A tryptophan, set in a loop just after an arginine and a proline, is the most distinctive residue of this site on the NADH:ubiquinone oxidoreductase intermediate-associated protein 30 domain-containing protein of Caenispirillum salinarum. All structures and binding outcomes here are computational estimates, and none has been measured.

Target sequence: MLITDVATGEGLVPAGQWYVATDQVMGGVSEGGAVVEHVEGRAALRLTGEVSSANNGGFLLLGCRFGREVDASGFSGLEVDVRGLGGGYVLSLRTADLSRPWQSYRAPLQAGDGAWHRLPVPFSAFTPNKTDARLDPARLMRLAIVATEKDAPADVALSRIAFID

Starting 73-residue minibinder: MLTEEEKEALKWFKRESEEFAKRNGLKPKAVPGGIVVLLESNKLDKFYEEIKNKSDYAKLFEKVIDEYDIPID

Co-folded model of the target and the binder:
């Protein structure tokens, strides 16, 4: 089930509906933005910026909301076509059963060598953050790519993301 | 991006969380906008239950964290 394909415009969430958040919303000084552009021959949504720990900050993210509960229980995980530089990239999932907005599920995203990869990220690779609940892939609400490498540049490009078997 | 009311809610939450940490002998990790180390001590839910009815700012804080998908470690 296709979430976003930047080149075709197909999927649950158009590339233009993805959003950027920085720690500036909370007084941090990280800077960044996202554009749709060609990156090494692919149409991609590219997040670039500087992650700063100043003022107790430390993140940039590129997120999407499904706008409804999405049932991906028939799938084993995500497939992500991604290119980036550096470390500290993670995927974040949130589900409808979570009772607090600070709860999530996180998986590493190994995207830092400057090459395009088609990475499988199984649901089993996601670990709970601030919750004891197991990830329920039947009740997905939103997804983000988070740059967390403090005091480092962030450069990550997404061309396609889907649920896969 | 944040409204002035949303900015005030973040400041309010920060002050409340700092006071709670002080009363309980906790050493909070400061984060922008007032989210504190209570997340790491499993005391965040207890703190939030204490303050959620003190002000309409509590719900506005939840909305901001949710709207911007703010990662809390």
């Amino acid at each position: 089930m296709l979430i976003t394909d930047v080149a075709t415009g197909e999927g649950l969430v158009p590339a233009g509906q993805w959003y950027v958040a920085t720690d500036q919303v909370m007084g941090g000084v990280s800077e960044g933005g996202a554009v749709v552009e060609h990156v090494e021959g692919r149409a991609a949504l590219r997040l670039t910026g500087e992650v700063s720990s100043a003022n107790n900050g430390g993140f940039l993210l590129l997120g999407c909301r499904f706008g409804r509960e999405v049932d991906a229980s028939g799938f084993s995980g995500l497939e992500v076509d991604v290119r980036g530089l550096g470390g500290g990239y993670v995927l974040s999932l949130r589900t409808a059963d979570l009772s607090r907005p600070w709860q999530s599920y996180r998986a590493p995203l190994q995207a830092g060598d400057g090459a395009w990869h088609r990475l499988p990220v199984p649901f089993s690779a996601f670990t709970p953050n601030k919750t004891d609940a197991r990830l329920d892939p039947a009740r997905l609400m939103r997804l983000a790519i988070v740059a967390t490498e403090k005091d480092a540049p962030a450069d990550v490009a997404l061309s396609r993301i889907a649920f896969i078997d | 991006m944040l409204t002035e009311e949303e900015k005030e809610a973040l400041k309010w939450f920060k002050r409340e969380s700092e006071e709670f940490a002080k009363r309980n002998g906790l050493k909070p990790k400061a984060v922008p906008g007032g989210i504190v180390v209570l997340l790491e001590s499993n005391k965040l839910d207890k703190f939030y239950e204490e303050i959620k009815n003190k002000s309409d700012y509590a719900k506005l804080f939840e909305k901001v964290i949710d709207e911007y998908d703010i990662p809390i470690d």

Initially, binder helices 3 and 4 meet target R100, P101 and W102, while the binder's tail crosses target V25, M26 and F59. Each round makes substitutions in the incumbent, the best binder so far.

## Round 1: position 30

A to G at position 30 is predicted to diminish binding and is dropped. This loop alanine has no steady target partner, and the variant cannot be placed reliably, so contacts leave the loss unexplained.

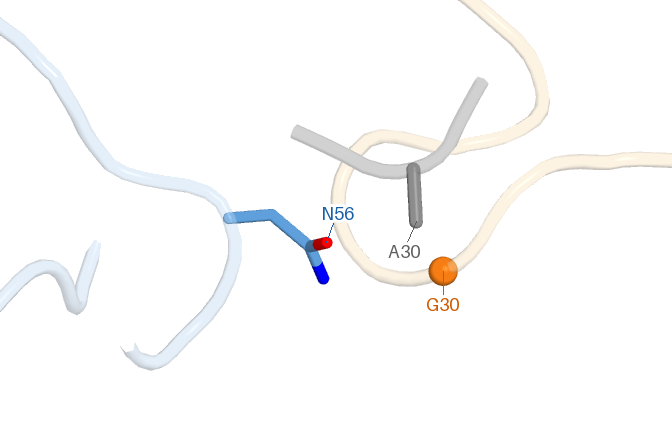
A to G at position 30, overlaid on the earlier pose near target N56, with the old side chain gray, the new orange and the target blue. Only one of the repeated predictions is pictured each time, with dashes for its possible hydrogen bonds; only those that persist from model to model count as bonds in the text.

## Round 2: positions 32 and 33

P to N at position 32 with G to E at position 33 underperforms in silico. The original residues, at the entrance to helix 2, lightly touch target N56, G57 and M26. The discarded variant has no dependable pose, and neither substitution can be singled out.

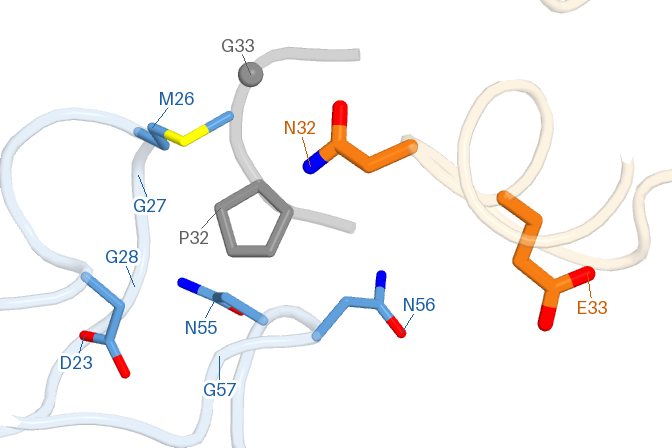
P to N at position 32 and G to E at position 33, overlaid on the earlier pose near target M26, N55 and N56.

## Round 3: positions 48, 62 and 68

Y to E at position 48, E to F at position 62 and Y to D at position 68 make binding far less likely, by the model. In the incumbent, which stays, Y48 lies against target R100 and W102, E62 against P101, and Y68 against V25. No credible complex emerges, plausibly because acids cannot replace the packing of these helical tyrosines.

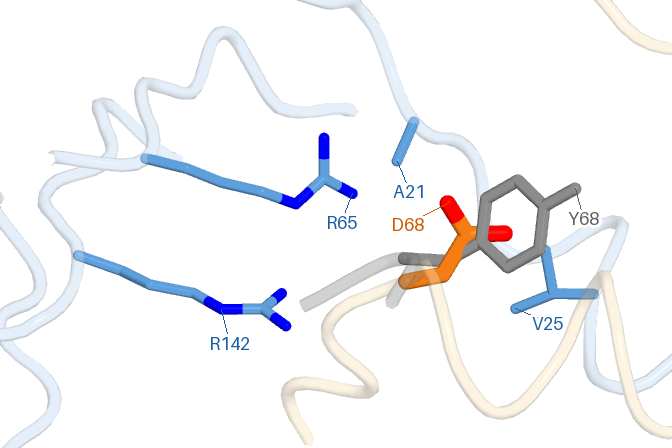
Y to D at position 68, with target A21, V25, R65 and R142.

## Round 4: positions 42 and 71

N to M at position 42 with P to Q at position 71 is predicted to boost binding, and both are kept. Loop position 42, previously unengaged, now grazes target D132. In the tail, Q71 retains proline's contact with target F59, reaches L61 and V146, and hydrogen-bonds to R106. A longer, polar-tipped side chain appears to suit this mixed surface, though its contribution is not isolated.

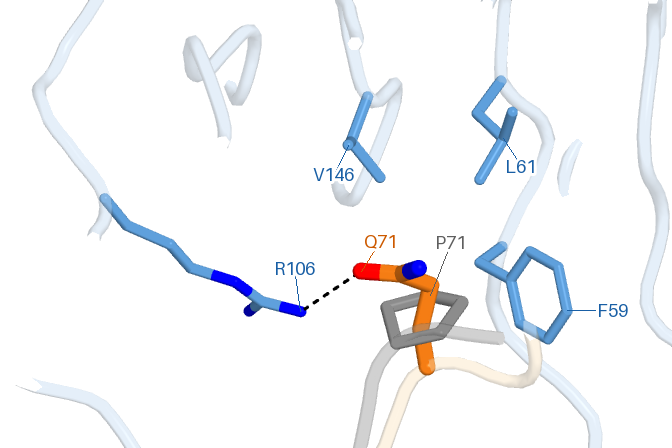
P to Q at position 71, with target F59, L61, R106 and V146.

## Round 5: position 33

G to E at position 33 leaves predicted binding about the same and is not adopted. Glycine's backbone hydrogen bond to target M26 disappears, and glutamate finds no lasting partner. New contacts from binder A30 and P32 to target N56 and N55 may compensate.

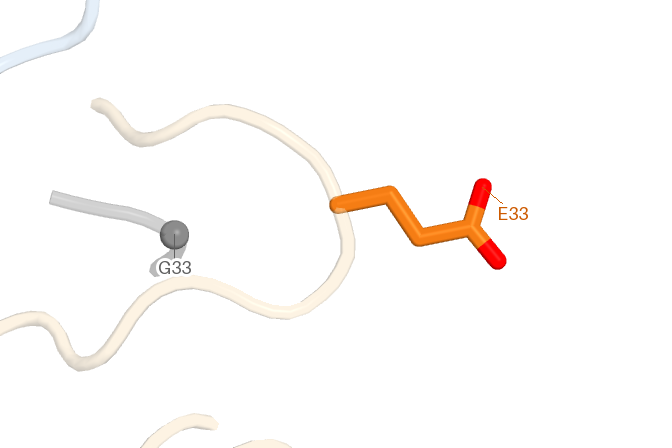
G to E at position 33, with the old binder overlaid on the new pose.

## Round 6: positions 32 and 44

P to R at position 32 with L to I at position 44 roughly ties in silico, so the incumbent stays. Proline's packing against target D23, M26, N56 and G57 shrinks to a glancing contact with N56. In helix 3, isoleucine preserves leucine's hydrophobic contact with target W102.

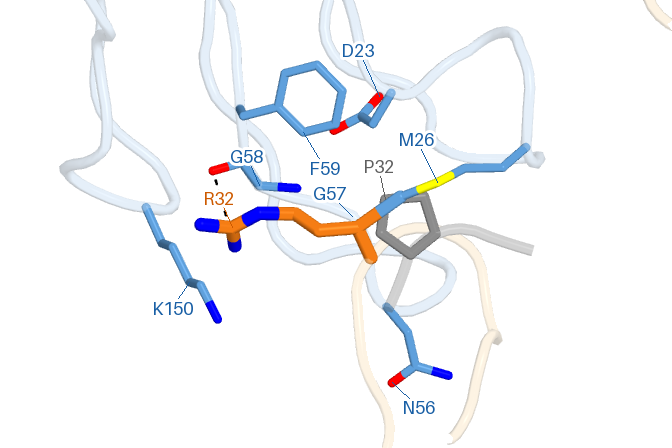
P to R at position 32, with target D23, M26, N56 and G57.

## Round 7: position 30

A to G at position 30, on the present incumbent, makes little difference to predicted binding and is not kept. A faint contact with target N56 vanishes, as does the bond from binder G33 to target M26. The contrast with round 1 suggests that the surrounding sequence matters.

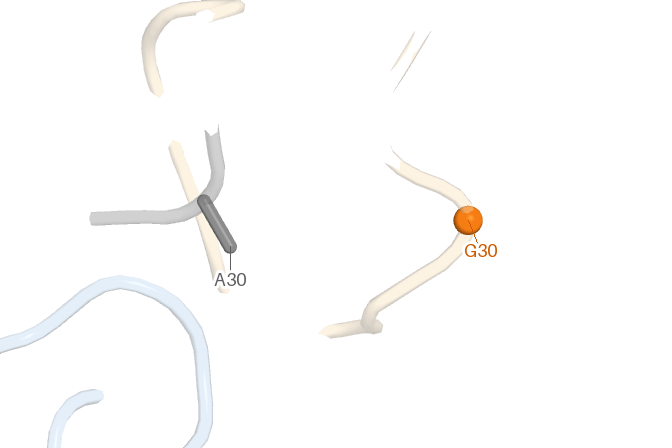
A to G at position 30, with the old binder overlaid on the new pose.

## Round 8: positions 44 and 71

With L to E at position 44 and Q to D at position 71, the design is expected to be a weaker binder and is discarded. Binder E44 loses leucine's contact with target W102. Binder D71 turns the hydrogen bond with target R106 into a salt bridge but no longer reaches L61 or V146. Lost packing probably outweighs the charge pairing.

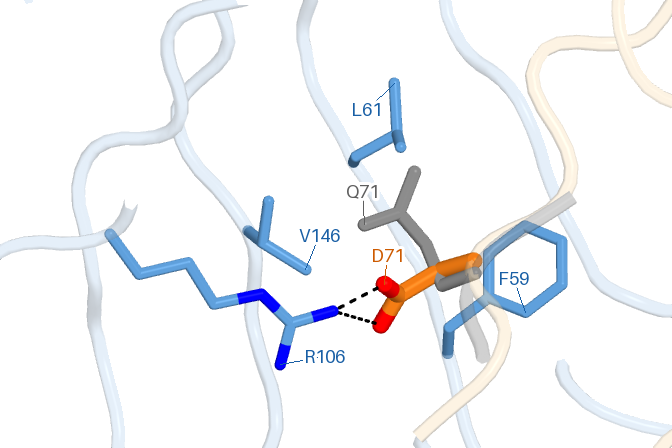
Q to D at position 71, with target F59, L61, R106 and V146.

## Round 9: positions 41 and 70

S to T at position 41 with I to R at position 70 underperforms badly in silico and is dropped. Binder S41 rests on target K130 in the incumbent, and I70 on M26 and F59, whereas the variant lacks a reliable pose. Charge on that hydrophobic patch is the likelier cause, although threonine may contribute.

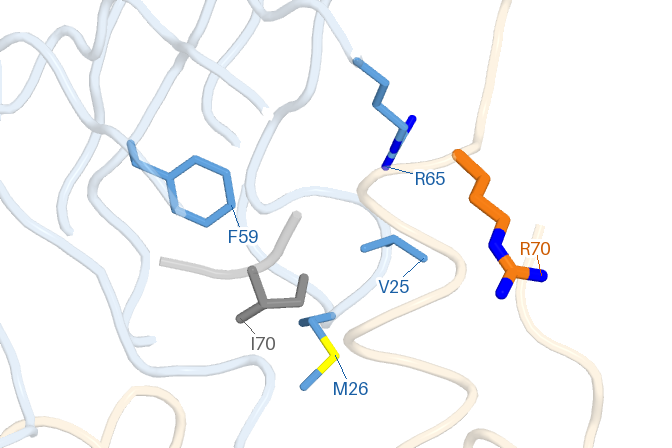
I to R at position 70, overlaid on the earlier pose near target V25, M26, F59 and R65.

## Round 10: positions 66 and 72

D to Q at position 66 with I to V at position 72 is predicted to diminish binding, and neither is retained. In helix 4, neutral Q66 forfeits aspartate's salt bridges to target R94 and R142. Binder V72 still meets target W102 and N129, so lost charge seems the stronger explanation.

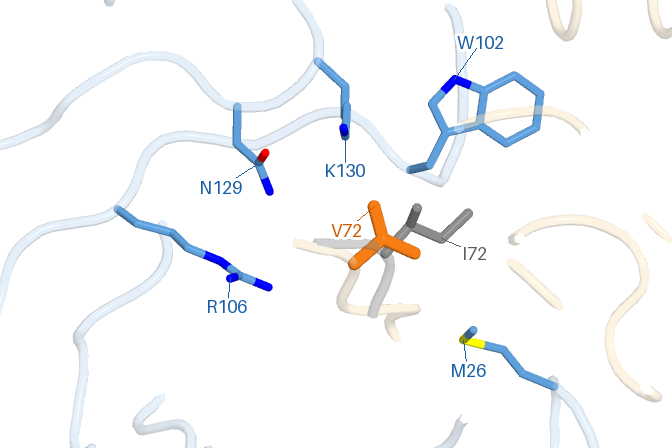
I to V at position 72, with target W102, R106 and N129.

## Round 11: positions 39 and 72

L to A at position 39 with I to F at position 72 outperforms in silico, giving a new incumbent. Position 39, in helix 2, only skims target K130 before and after. Binder F72 keeps the contacts with target W102 and N129 and adds packing against K130. Its broad ring may cover this surface better, though the substitutions are not separated.

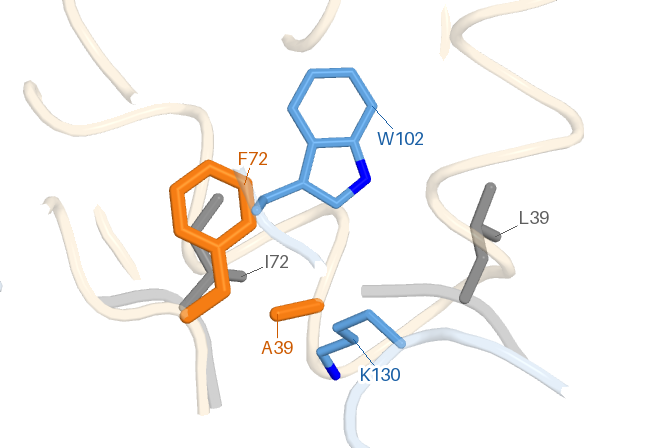
I to F at position 72 and L to A at position 39, with target W102 and K130.

## Round 12: positions 32, 36 and 40

P to N at position 32, V to K at position 36 and E to N at position 40 yield an expected stronger binder, and all carry forward. Where proline made only light contact, N32 hydrogen-bonds to the backbone of target M26 and N55. Previously unengaged, position 36 now hydrogen-bonds to target N56, and position 40 brushes K130. These polar contacts together may outweigh packing lost elsewhere.

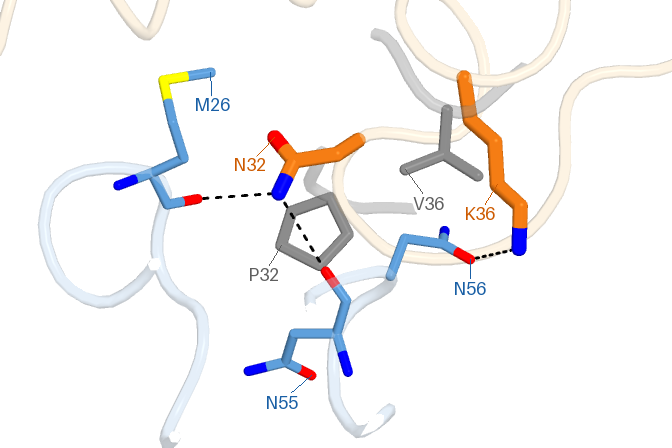
P to N at position 32 and V to K at position 36, with target M26, N55 and N56.

## Round 13: positions 33, 39 and 66

G to N at position 33, A to D at position 39 and D to Y at position 66 make binding less likely, by the model, and are dropped. Binder N33 gains a hydrogen bond to target M26, and D39 a salt bridge to K130. Binder Y66 lies against target P101 and R142 but loses the salt bridges to R94 and R142, again suggesting that this position needs an acid.

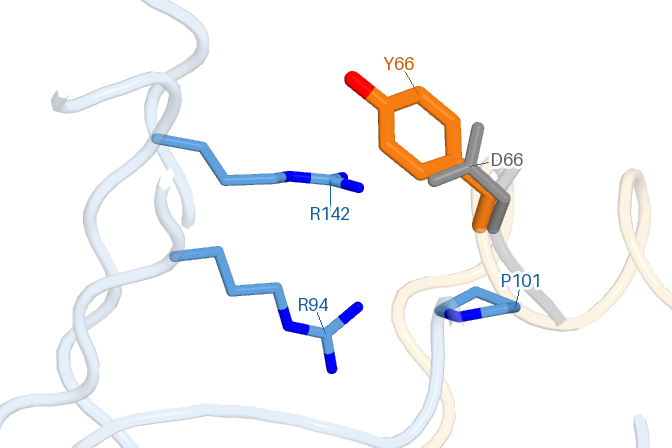
D to Y at position 66, with target R94, P101 and R142.

## Round 14: positions 49 and 70

E to K at position 49 with I to L at position 70 underperforms in silico, leaving the incumbent in place. The charge reversal in helix 3 removes a salt bridge to target R100. Binder L70 keeps target V25 and M26 but loses F59. Either loss could matter on this evidence.

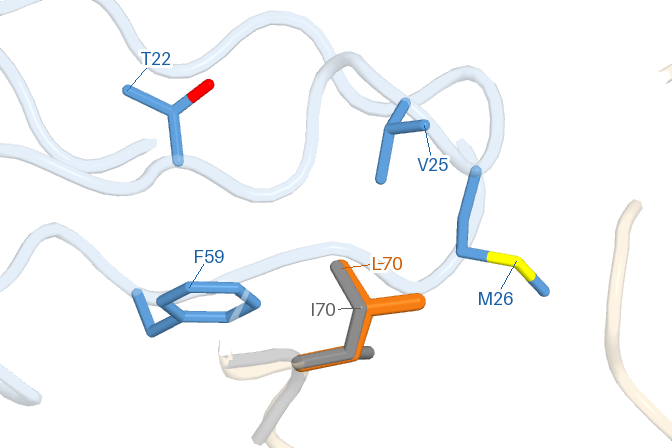
I to L at position 70, with target T22, V25, M26 and F59.

## Round 15: position 73

D to N at position 73 is predicted to boost binding and is kept. The terminal residue trades a salt bridge with target K150 for hydrogen bonds to R106 and the G58 backbone, plus packing against T148. Unlike a carboxylate, an amide can donate hydrogen bonds, which may explain the gain.

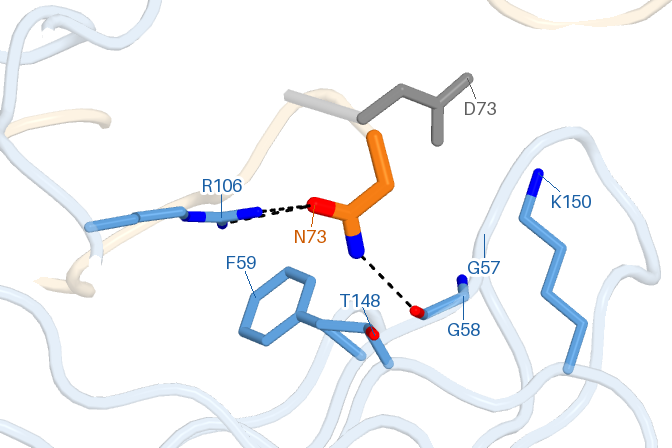
D to N at position 73, with target G58, R106, T148 and K150.

## Round 16: position 30

A to S at position 30 leaves the design about as likely to bind, by the model, and is not adopted. Serine hydrogen-bonds to target N56, which alanine only grazes. Neighboring binder K29, V31 and N32 lose contacts, perhaps canceling the benefit.

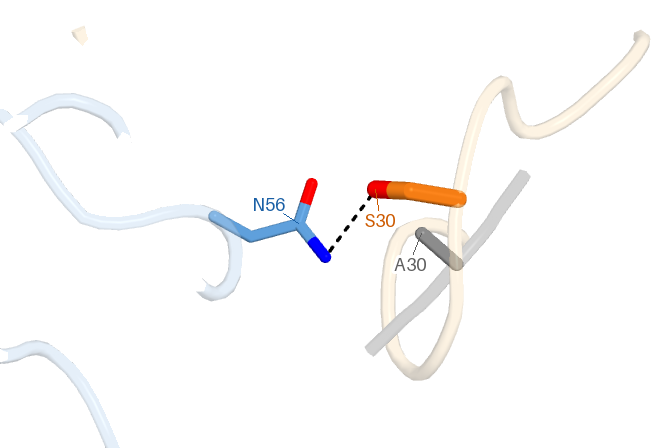
A to S at position 30, with target N56.

## Round 17: position 70

I to L at position 70 alone performs about equally in silico, and isoleucine stays. Leucine again holds target V25 and M26 while losing F59, and binder F72 now reaches target M26. This points to position 49 as the liability in round 14, although the backgrounds differ at position 73.

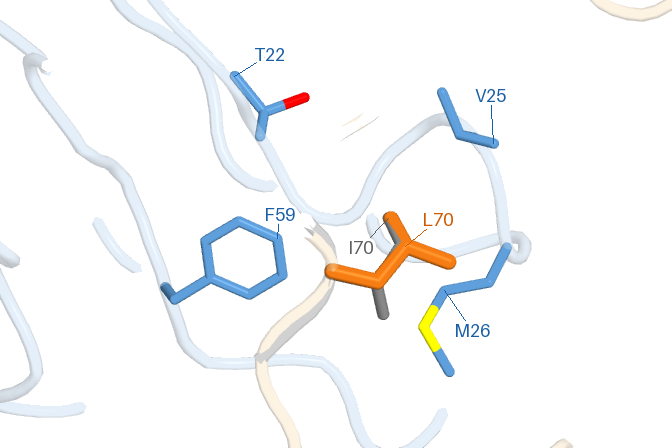
I to L at position 70, with target T22, V25, M26 and F59.

## Final design and target preferences

The best design comes from round 15 and is expected to be a far stronger binder than the start, with a confidently modeled interface. It carries the new residues N32, K36, A39, N40, M42, Q71, F72 and N73.

Final sequence: MLTEEEKEALKWFKRESEEFAKRNGLKPKAVNGGIKVLANSMKLDKFYEEIKNKSDYAKLFEKVIDEYDIQFN

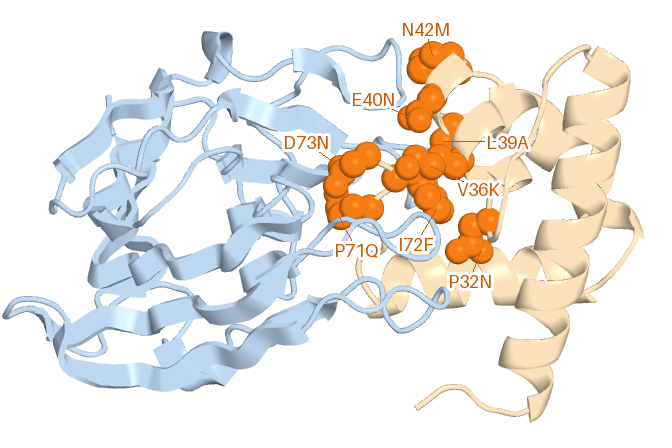
The final complex, with the target pale blue, the binder pale orange and side chains that differ from the start as orange spheres.

The predictions favor hydrophobic or aromatic side chains at binder positions 44, 48 and 72 around target W102, and isoleucine or leucine at position 70 against target V25 and M26. They favor acids at position 66, facing target R94 and R142, and probably at position 49, facing R100. Binder D69 also pairs with target R94 and R142 but is never varied. Neutral amides suit positions 71 and 73 near target R106, while hydrogen-bond donors at positions 32 and 36 appear to suit target N55 and N56.

The predictions disfavor charge at packing positions 44, 48, 68 and 70, and removal of the acids at 49 and 66. Most of these preferences are inferred from combined substitutions, and only the gain from asparagine at position 73 is isolated.